The target is 3-deoxy-manno-octulosonate cytidylyltransferase from Desulfurobacteriaceae.

Target sequence: MNRLVVVIPARIGSTRLPRKPLIRLAGKPLIWWVVKRAKLFTDNVLVATDSVEVARVAKEAGARAAMTPSELPSGTDRVYRAVKGIECRFVINLQGDEPLVTPEHLKAVLKGLEAGANFSTVATPFRSAEEVKDPSKVKVVTDSSGFALYFSRSPIPYTRDGEIEPGNYLKHLGIYGYTKEALEKFVNWPVGRLEGLEKLEQLRILENGERIKVELVEKELHGVDTPRDVEKVNKILEKELADGL

Starting nanobody, numbered sequentially along the chain: QVKLEESGGGSVQTGGSLRLTCAASGRLFSDAIMGWFRQAPGKEREFVSGILWSGEKTGYADSVKGRFTISRDNAKNTVDLQMNSLKPEDTAIYYCAAVEFPFKLKDESFVEYWGQGTQVTVSS

Here is the predicted structure of the unmutated complex.
């Protein structure tokens, strides 16, 4: 745990959900939930944002906040900008739209880093053949040591003989861990060709000859990006609250 | 330093009423789920009631539904338990409890803050 920081990039701008980090879920802002979930794992939580209002909510939820420019190329660049001047060994990039993240997700990402990987992420087996075919769900294939061979929006691996069995496919979950030095390298690499074709940022790592350790977790993530996601996640959180009463 | 302090306990006859108050000091609990547990002699401590930070959602153990009402006042940093139609089996030490996160007040293992307890005795 020493010198680990969980960084949550949270830009205020969003075309599909205006002011997305502040959208209320079960009566609390989205970013408030992400901070509270991250704090189940560590107290060293930093929100990187371009909005004073988002920073205020982050502090109320118990995180530190760093103001970052609106015009950064990506959430990962925002994460690096926020930790550049901070002494830390490991950085976890936790997207600001993941209100259902668990300590187990974050612990798994850290496990890969502590085992010596410069880049770490998580995956879970698919539970539906329909989802395997869905290009919005990212597939990852790994070697026998759990390092990523490739990520794709296409169903990989190809199943030659028979129907897709979802348990044979790994669903990538978009939480990343880096050594601070690896994160610095990453933000200085140009966008890769495969990264551009797939629209998958992690392919930049593979295209530069670096390895990504993929740790397995049981639980999926439920990100918030559309009004339908807001409705779905709100029901999940309201049920969780009711069940805890 | 967070402290939860209960008041309002005492003795009452079957069918009577009592109102318990839990006052939190040290900071405001506007983001916490708060509630009550009780422990009868020789028994495990059990969940009684809980209330969300907004006050709009509440939960009750089956044994107290319809008889007990929980409420909170975030301006005063208090949580109240109105206990009506009391029975001898309600005799217990009542503890105020709070959890900021995760939202599992009903599961005792997640409770972050406990009061000292107040005795409620219901006589036949």
């Amino acid at each position: 745990m020493n010198r680990l920081v969980v960084v949550i990039p949270a830009r205020i701008g969003s075309t599909r959900l205006p002011r997305k980090p502040l959208i209320r879920l079960a009566g609390k802002p989205l970013i408030w939930w992400v901070v509270k979930r991250a704090k189940l794992f560590t107290d060293n939580v930093l929100v990187a944002t371009d909005s004073v209002e988002v920073a205020r909510v982050a502090k109320e939820a118990g995180a530190r906040a760093a103001m970052t420019p609106s015009e950064l190329p990506s959430g990962t660049d925002r994460v690096y900008r926020a930790v550049k001047g901070i002494e830390c060994r490991f950085v976890i990039n936790l997207q600001g739209d993941e209100p259902l993240v668990t300590p187990e997700h974050l612990k798994a990402v850290l496990k890969g880093l502590e085992a010596g990987a410069n880049f770490s992420t998580v995956a879970t087996p698919f539970r539906s053949a329909e989802e395997v075919k869905d290009p919005s769900k990212v597939k990852v294939v790994t070697d026998s040591s759990g390092f990523a061979l490739y990520f794709s929006r296409s169903p990989i691996p190809y199943t030659r003989d028979g129907e897709i069995e979802p348990g044979n496919y790994l669903k990538h979950l978009g939480i990343y861990g880096y050594t601070k030095e690896a994160l610095e390298k990453f933000v200085n690499w140009p966008v890769g060709r495969l990264e551009g074709l797939e629209k998958l940022e992690q392919l930049r790592i593979l295209e530069n000859g670096e390895r990504i350790k993929v740790e397995l977790v049981e639980k999926e993530l439920h990100g918030v990006d559309t009004p339908r996601d807001v409705e779905k996640v709100n029901k999940i959180l309201e049920k969780e609250l009711a069940d805890g009463l | 330093q967070v402290k939860l302090e209960e008041s309002g306990g005492g003795s009452v006859q079957t069918g009577g009423s009592l109102r318990l108050t839990c006052a939190a000091s040290g900071r405001l609990f506007s983001d916490a789920i708060m509630g009550w547990f009780r422990q009868a002699p020789g028994k495990e401590r059990e969940f009684v009631s809980g209330i969300l930070w907004s006050g709009e959602k509440t939960g009750y153990a089956d044994s107290v539904k319809g008889r007990f009402t929980i409420s909170r006042d975030n301006a005063k940093n208090t949580v109240d338990l109105q206990m009506n139609s009391l029975k001898p089996e309600d005799t217990a030490i009542y503890y105020c409890a709070a959890v900021e996160f995760p939202f599992k007040l009903k599961d005792e293992s997640f409770v972050e803050y406990w009061g000292q307890g107040t005795q409620v005795t219901v006589s036949s």

All structures and binding effects here are model predictions, and experiments might show otherwise.

The first variant, W53F in CDR2, left predicted affinity about level. The binder's Trp53 had lain against the target's Lys28, Trp32 and Leu241, and the smaller phenylalanine ring kept Lys28 and Leu241 but lost Trp32. The starting design remained the running best.

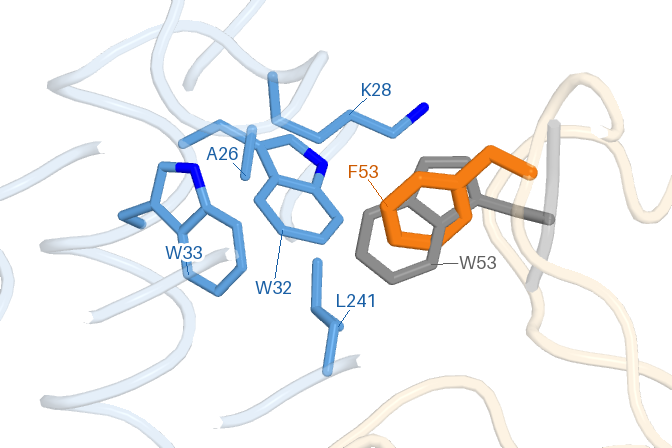
W53F near target Ala26, Lys28, Trp32, Trp33 and Leu241, with the old side chain gray, the new one orange and target residues blue. In every panel, a dashed line is a polar contact in that particular model; only those that persist from model to model count as bonds in the text.

With F101K + K104L in CDR3, predicted affinity hardly moved. Phe101 had rested on the target's helical Trp33, Lys36, Arg37 and Leu40, whereas lysine kept only Leu40. Leu104 fitted more closely against target Gly244, and binder Lys106 gained a hydrogen bond to the target's Asp243 backbone. Gains and losses may have cancelled, and neither swap was kept.

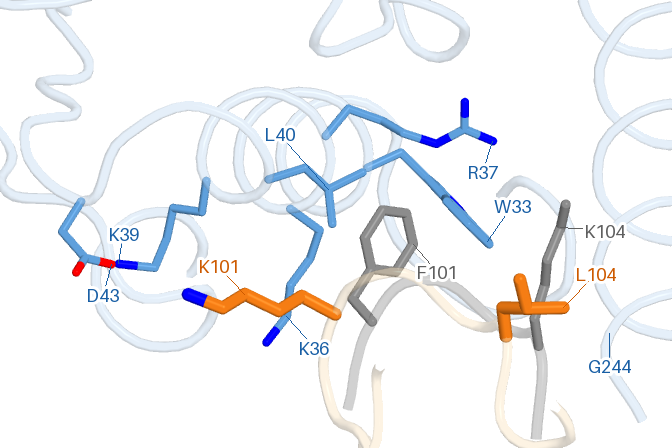
F101K + K104L with target Trp33, Lys36, Arg37, Leu40 and Gly244.

S30Y in CDR1 raised predicted affinity and became the running best. Ser30 had only grazed the target's Lys28, while Tyr30 hydrogen-bonded to it through its own backbone. The binder's Trp53 and Lys106 gained hydrogen bonds to the target backbone at Ala26 and Asp243, and its Lys104 settled against target Gly244. These gains apparently outweighed packing lost by binder Phe101 and Phe103.

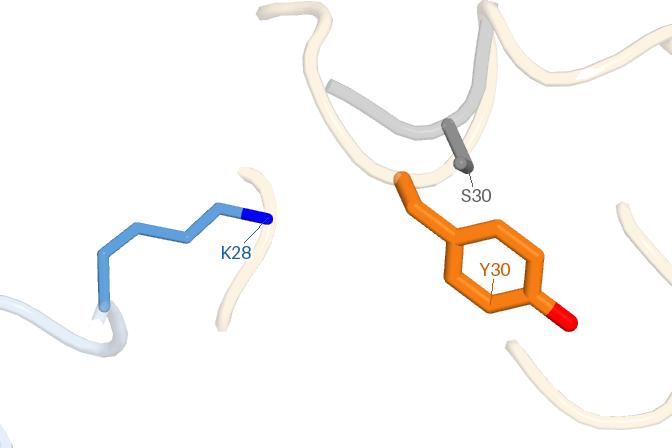
S30Y beside target Lys28.

Predicted affinity fell with G50S in CDR2, which was discarded. Glycine had scarcely reached the target's Leu245. Serine pressed against it, as did binder Ile33, but framework Phe47 lost that contact. The binder's Trp53 and Pro102 also left target Trp32 and Leu40. Even a small polar addition beside this leucine may have unsettled the surrounding hydrophobic packing.

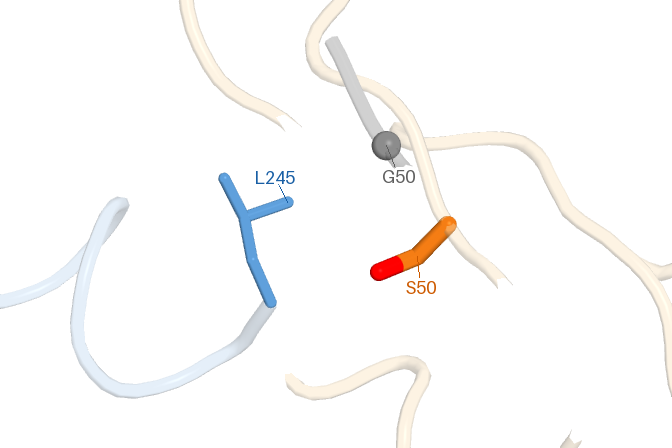
G50S beside target Leu245.

D31E + L105E sent predicted affinity sharply down and was rejected. In CDR1, Asp31 had formed a salt bridge with the target's Lys28, and in CDR3, Leu105 had shared a main-chain hydrogen bond with target Gly244. The variant could not be placed reliably. A longer acid might have misaligned the salt bridge, or a charge at 105 might have suited the target's Gly244 region poorly.

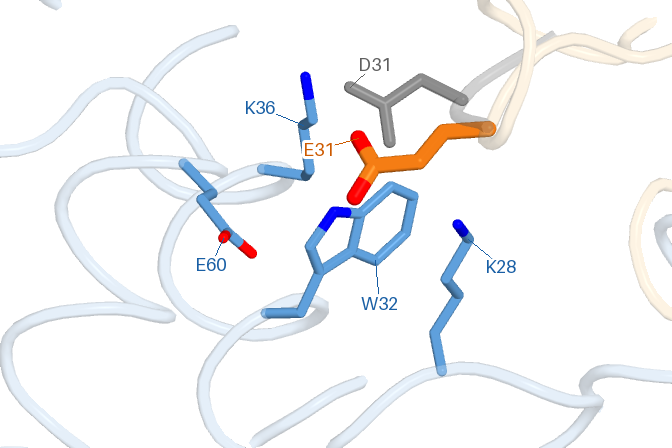
D31E, overlaid on the earlier design's pose, with target Lys28, Trp32, Lys36 and Glu60.

Under W53Y, predicted affinity dropped, so tryptophan stayed. Tyrosine preserved the hydrogen bond to the target's Ala26 backbone and the packing with Lys28 and Leu241, but gave up Gly27, Trp32 and Trp33. Binder Lys106 also lost its bond to target Asp243. A single ring had been tolerated in the starting design, but Trp53 now made broader contact, so there was probably more to lose.

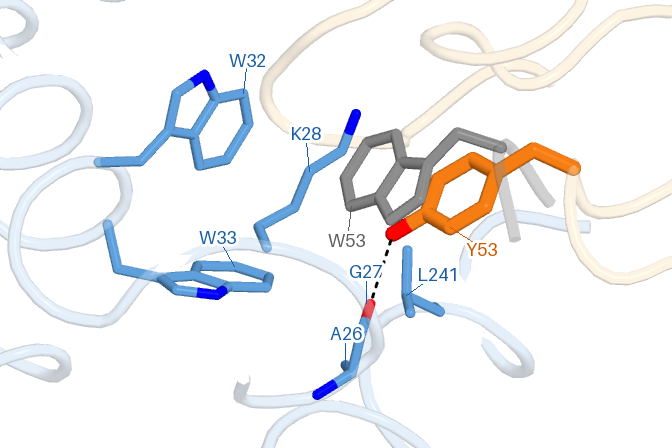
W53Y among target Ala26, Gly27, Lys28, Trp32, Trp33 and Leu241.

D31V + F101G lowered predicted affinity steeply and was not kept. No dependable pose emerged. Valine could not supply Asp31's salt bridge to the target's Lys28, and glycine had no side chain to replace Phe101 against target Trp33, Lys36 and Arg37. Either loss could have been responsible.

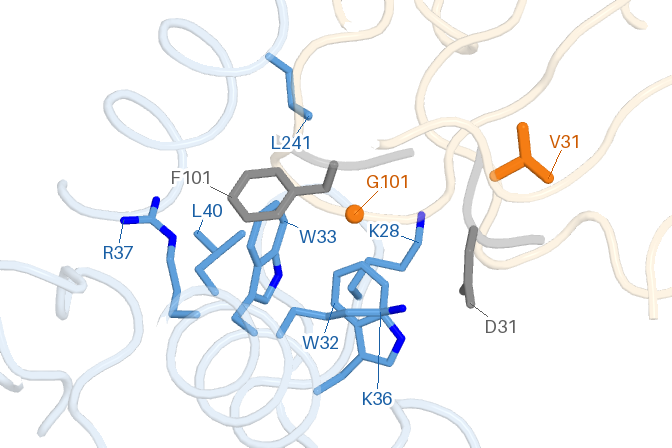
D31V + F101G with target Lys28, Trp32, Trp33, Lys36 and Arg37.

For W53I + S109G, predicted affinity fell a long way, and the running best stood. The variant's placement was uncertain. Isoleucine lacks both the flat ring that had covered the target's Trp32 and Trp33 and the donor that had reached its Ala26 backbone. Binder Ser109 had made no lasting contact, though glycine there might have loosened CDR3.

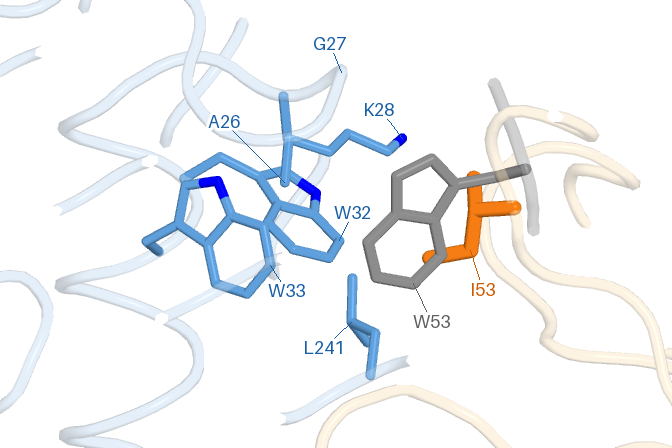
W53I among target Ala26, Gly27, Lys28, Trp32, Trp33 and Leu241.

E56K + V111I brought a rise in predicted affinity, and both swaps were carried forward. Neither position, in CDR2 and CDR3 respectively, touched the target consistently before or after. Binder Lys57 gained packing with target Ala242, while binder Lys106 lost target Leu245. Reversing a charge near the target's Glu238 may have helped, but the contacts did not clearly explain the result.

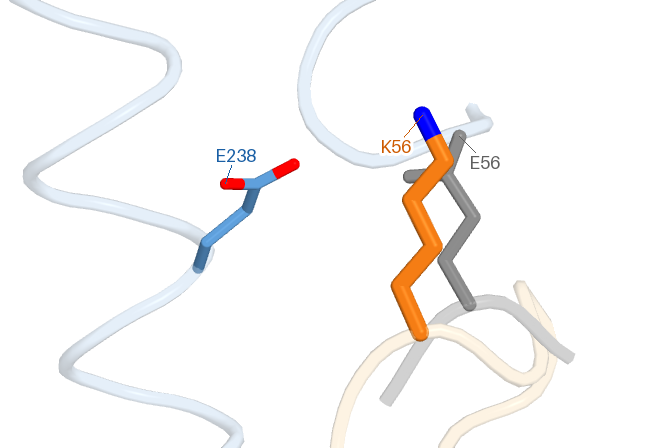
E56K near target Glu238.

Predicted affinity declined with D31G + K106R, and the pair was set aside. Gly31 merely brushed the target's Lys28, with no salt bridge. In CDR3, Arg106 kept the main-chain bond to target Gly244 but traded Lys106's bond to the Asp243 backbone for one to Leu245, which it also leaned on. The missing salt bridge was a plausible cause, though it was not tested alone.

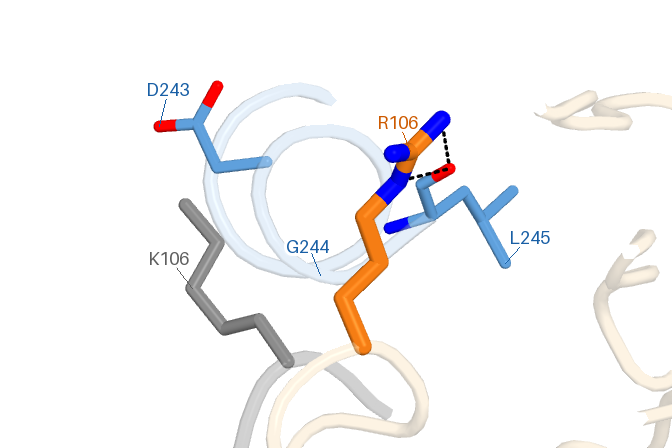
K106R with target Asp243, Gly244 and Leu245.

L52T in CDR2 produced a large fall in predicted affinity and was not adopted. Leu52 had nestled against the target's Leu241 and Leu245, and the variant had no trustworthy pose. A shorter, more polar side chain may have held those leucines less well, at least in this sequence background.

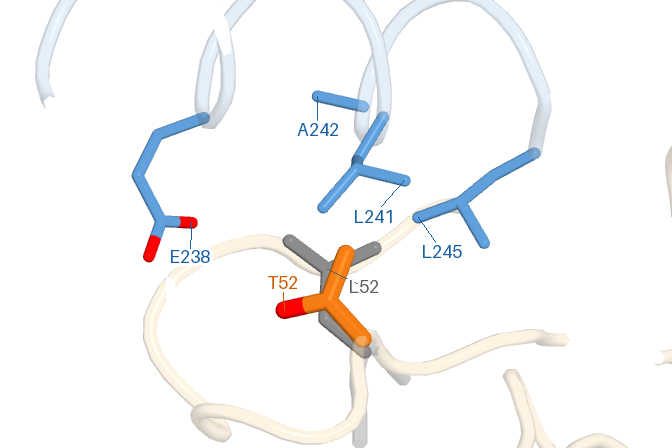
L52T with target Glu238, Leu241, Ala242 and Leu245.

With F101R, predicted affinity plunged, so Phe101 was retained. Its ring had lain against the target's Trp33, Lys36 and Arg37, and the variant could not be positioned with confidence. Charge repulsion from that basic patch is possible but an incomplete explanation, since lysine had been tolerated here alongside K104L.

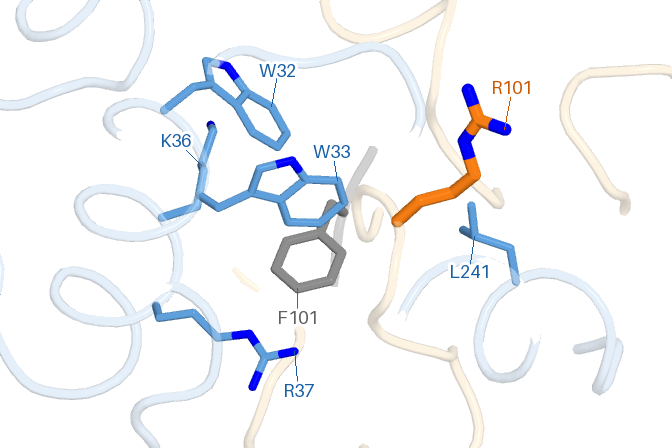
F101R among target Trp32, Trp33, Lys36, Arg37 and Leu241.

Y30D lifted predicted affinity and gave a new running best. Asp30 kept the backbone hydrogen bond to the target's Lys28, so that bond did not need the tyrosine ring. Binder Lys57 lost target Ala242, and no new contact accounted for the gain. Longer-range attraction between the acid and Lys28 may have contributed.

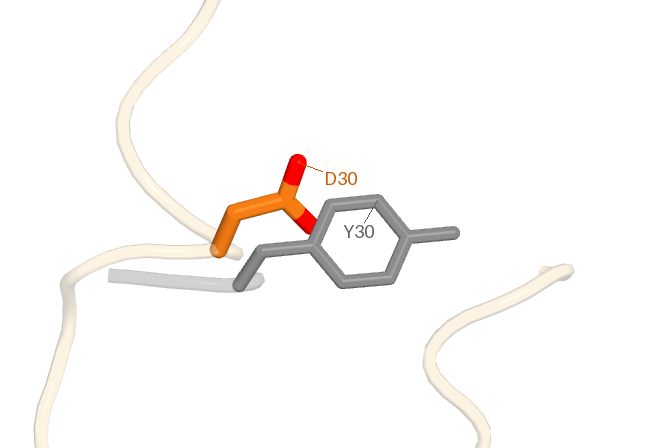
Y30D, with no target residue near enough to be drawn.

Predicted affinity rose with L52T + K57S, and both CDR2 swaps joined the running best. Thr52 held the target's Leu241 and Leu245 as leucine had. Lys57 had only skimmed target Glu238 and Leu245, whereas Ser57 sat against Ala242. Since L52T alone had been so costly, its effect evidently depended on context. The smaller residue at 57 may have let the loop sit closer, though Asp30 had also arrived in between.

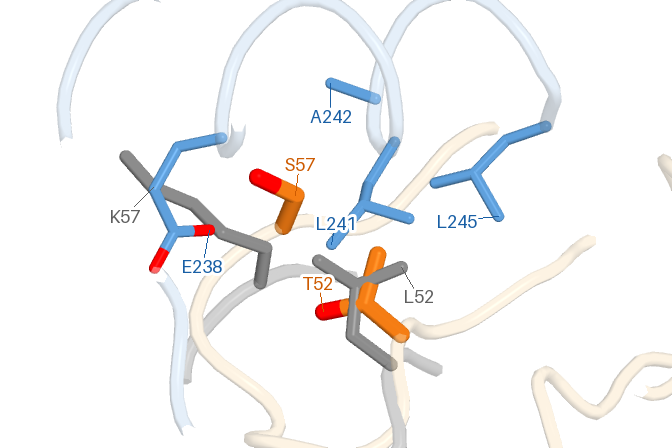
L52T + K57S with target Glu238, Leu241, Ala242 and Leu245.

I33Q + S57F made little difference to predicted affinity and was passed over. In CDR1, Gln33 made the same faint contact with the target's Leu241 and Leu245 as isoleucine. Phe57 kept target Ala242 and added Glu238, with which binder Lys56 now formed a salt bridge. The extra contacts brought no net benefit, perhaps because burying polar groups carried its own cost.

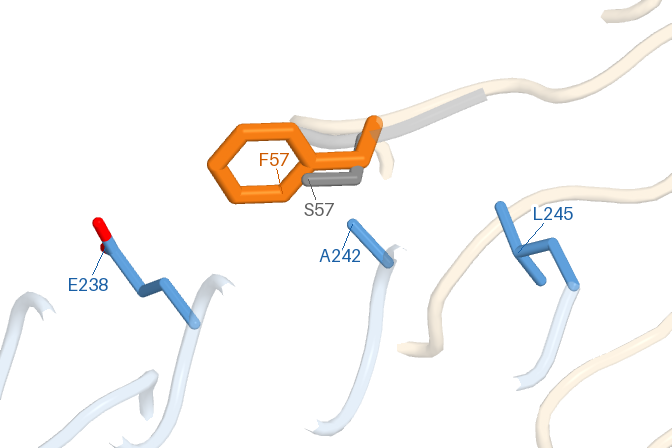
S57F with target Glu238, Ala242 and Leu245.

After F103K + K106R in CDR3, predicted affinity was essentially unchanged, and neither swap was taken up. Position 103 had no persistent target contact with either side chain. Arg106 again kept the main-chain bond to target Gly244 and shifted its other hydrogen bond from Asp243 to Leu245. Its tolerance here suggested that D31G had caused the earlier decline.

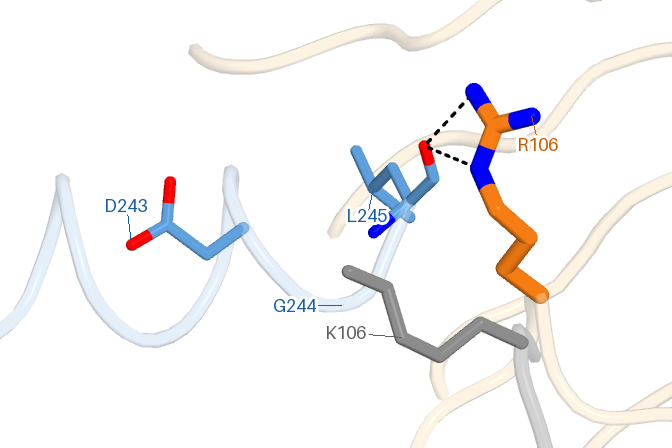
K106R with target Asp243, Gly244 and Leu245.

The best design overall carried S30D + L52T + E56K + K57S + V111I. Its predicted affinity was far above that of the start, with moderate confidence in the modelled interface.

Final sequence: QVKLEESGGGSVQTGGSLRLTCAASGRLFDDAIMGWFRQAPGKEREFVSGITWSGKSTGYADSVKGRFTISRDNAKNTVDLQMNSLKPEDTAIYYCAAVEFPFKLKDESFIEYWGQGTQVTVSS

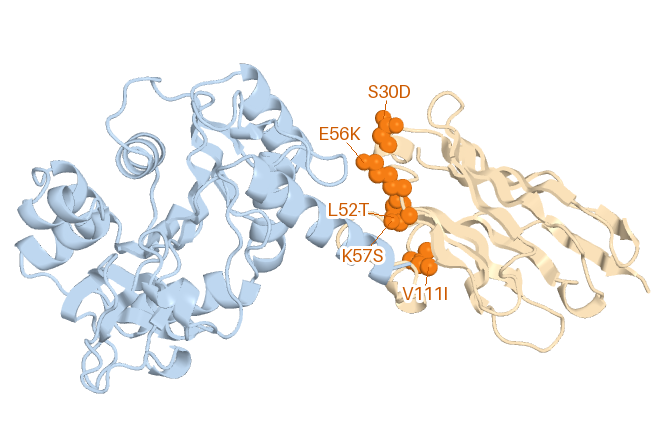
The final complex, with the target pale blue, the binder pale orange and side chains that differ from the start as orange spheres.

Against this target, the predictions favored aromatic side chains on the helical patch: binder Trp53 spanning target Lys28, Trp32, Trp33 and Leu241 while bonding to the Ala26 backbone, and binder Phe101 on target Trp32, Trp33 and Lys36, with Pro102 covering target Leu40. Near target Lys28 they favored aspartates at binder positions 30 and 31, the latter forming the salt bridge. At the target's C-terminal end they favored hydrophobic cover of Leu245 by binder Phe47 and Leu105, the compact Thr52 and Ser57 together, and main-chain bonds from positions 105 and 106 to target Gly244, with lysine or arginine at 106.

The predictions disfavored serine at binder position 50, tyrosine at 53, arginine at 101, and threonine at 52 without its accompanying swaps. Every variant that replaced Asp31 or removed the ring at 53 also lost predicted affinity, although each carried a second swap.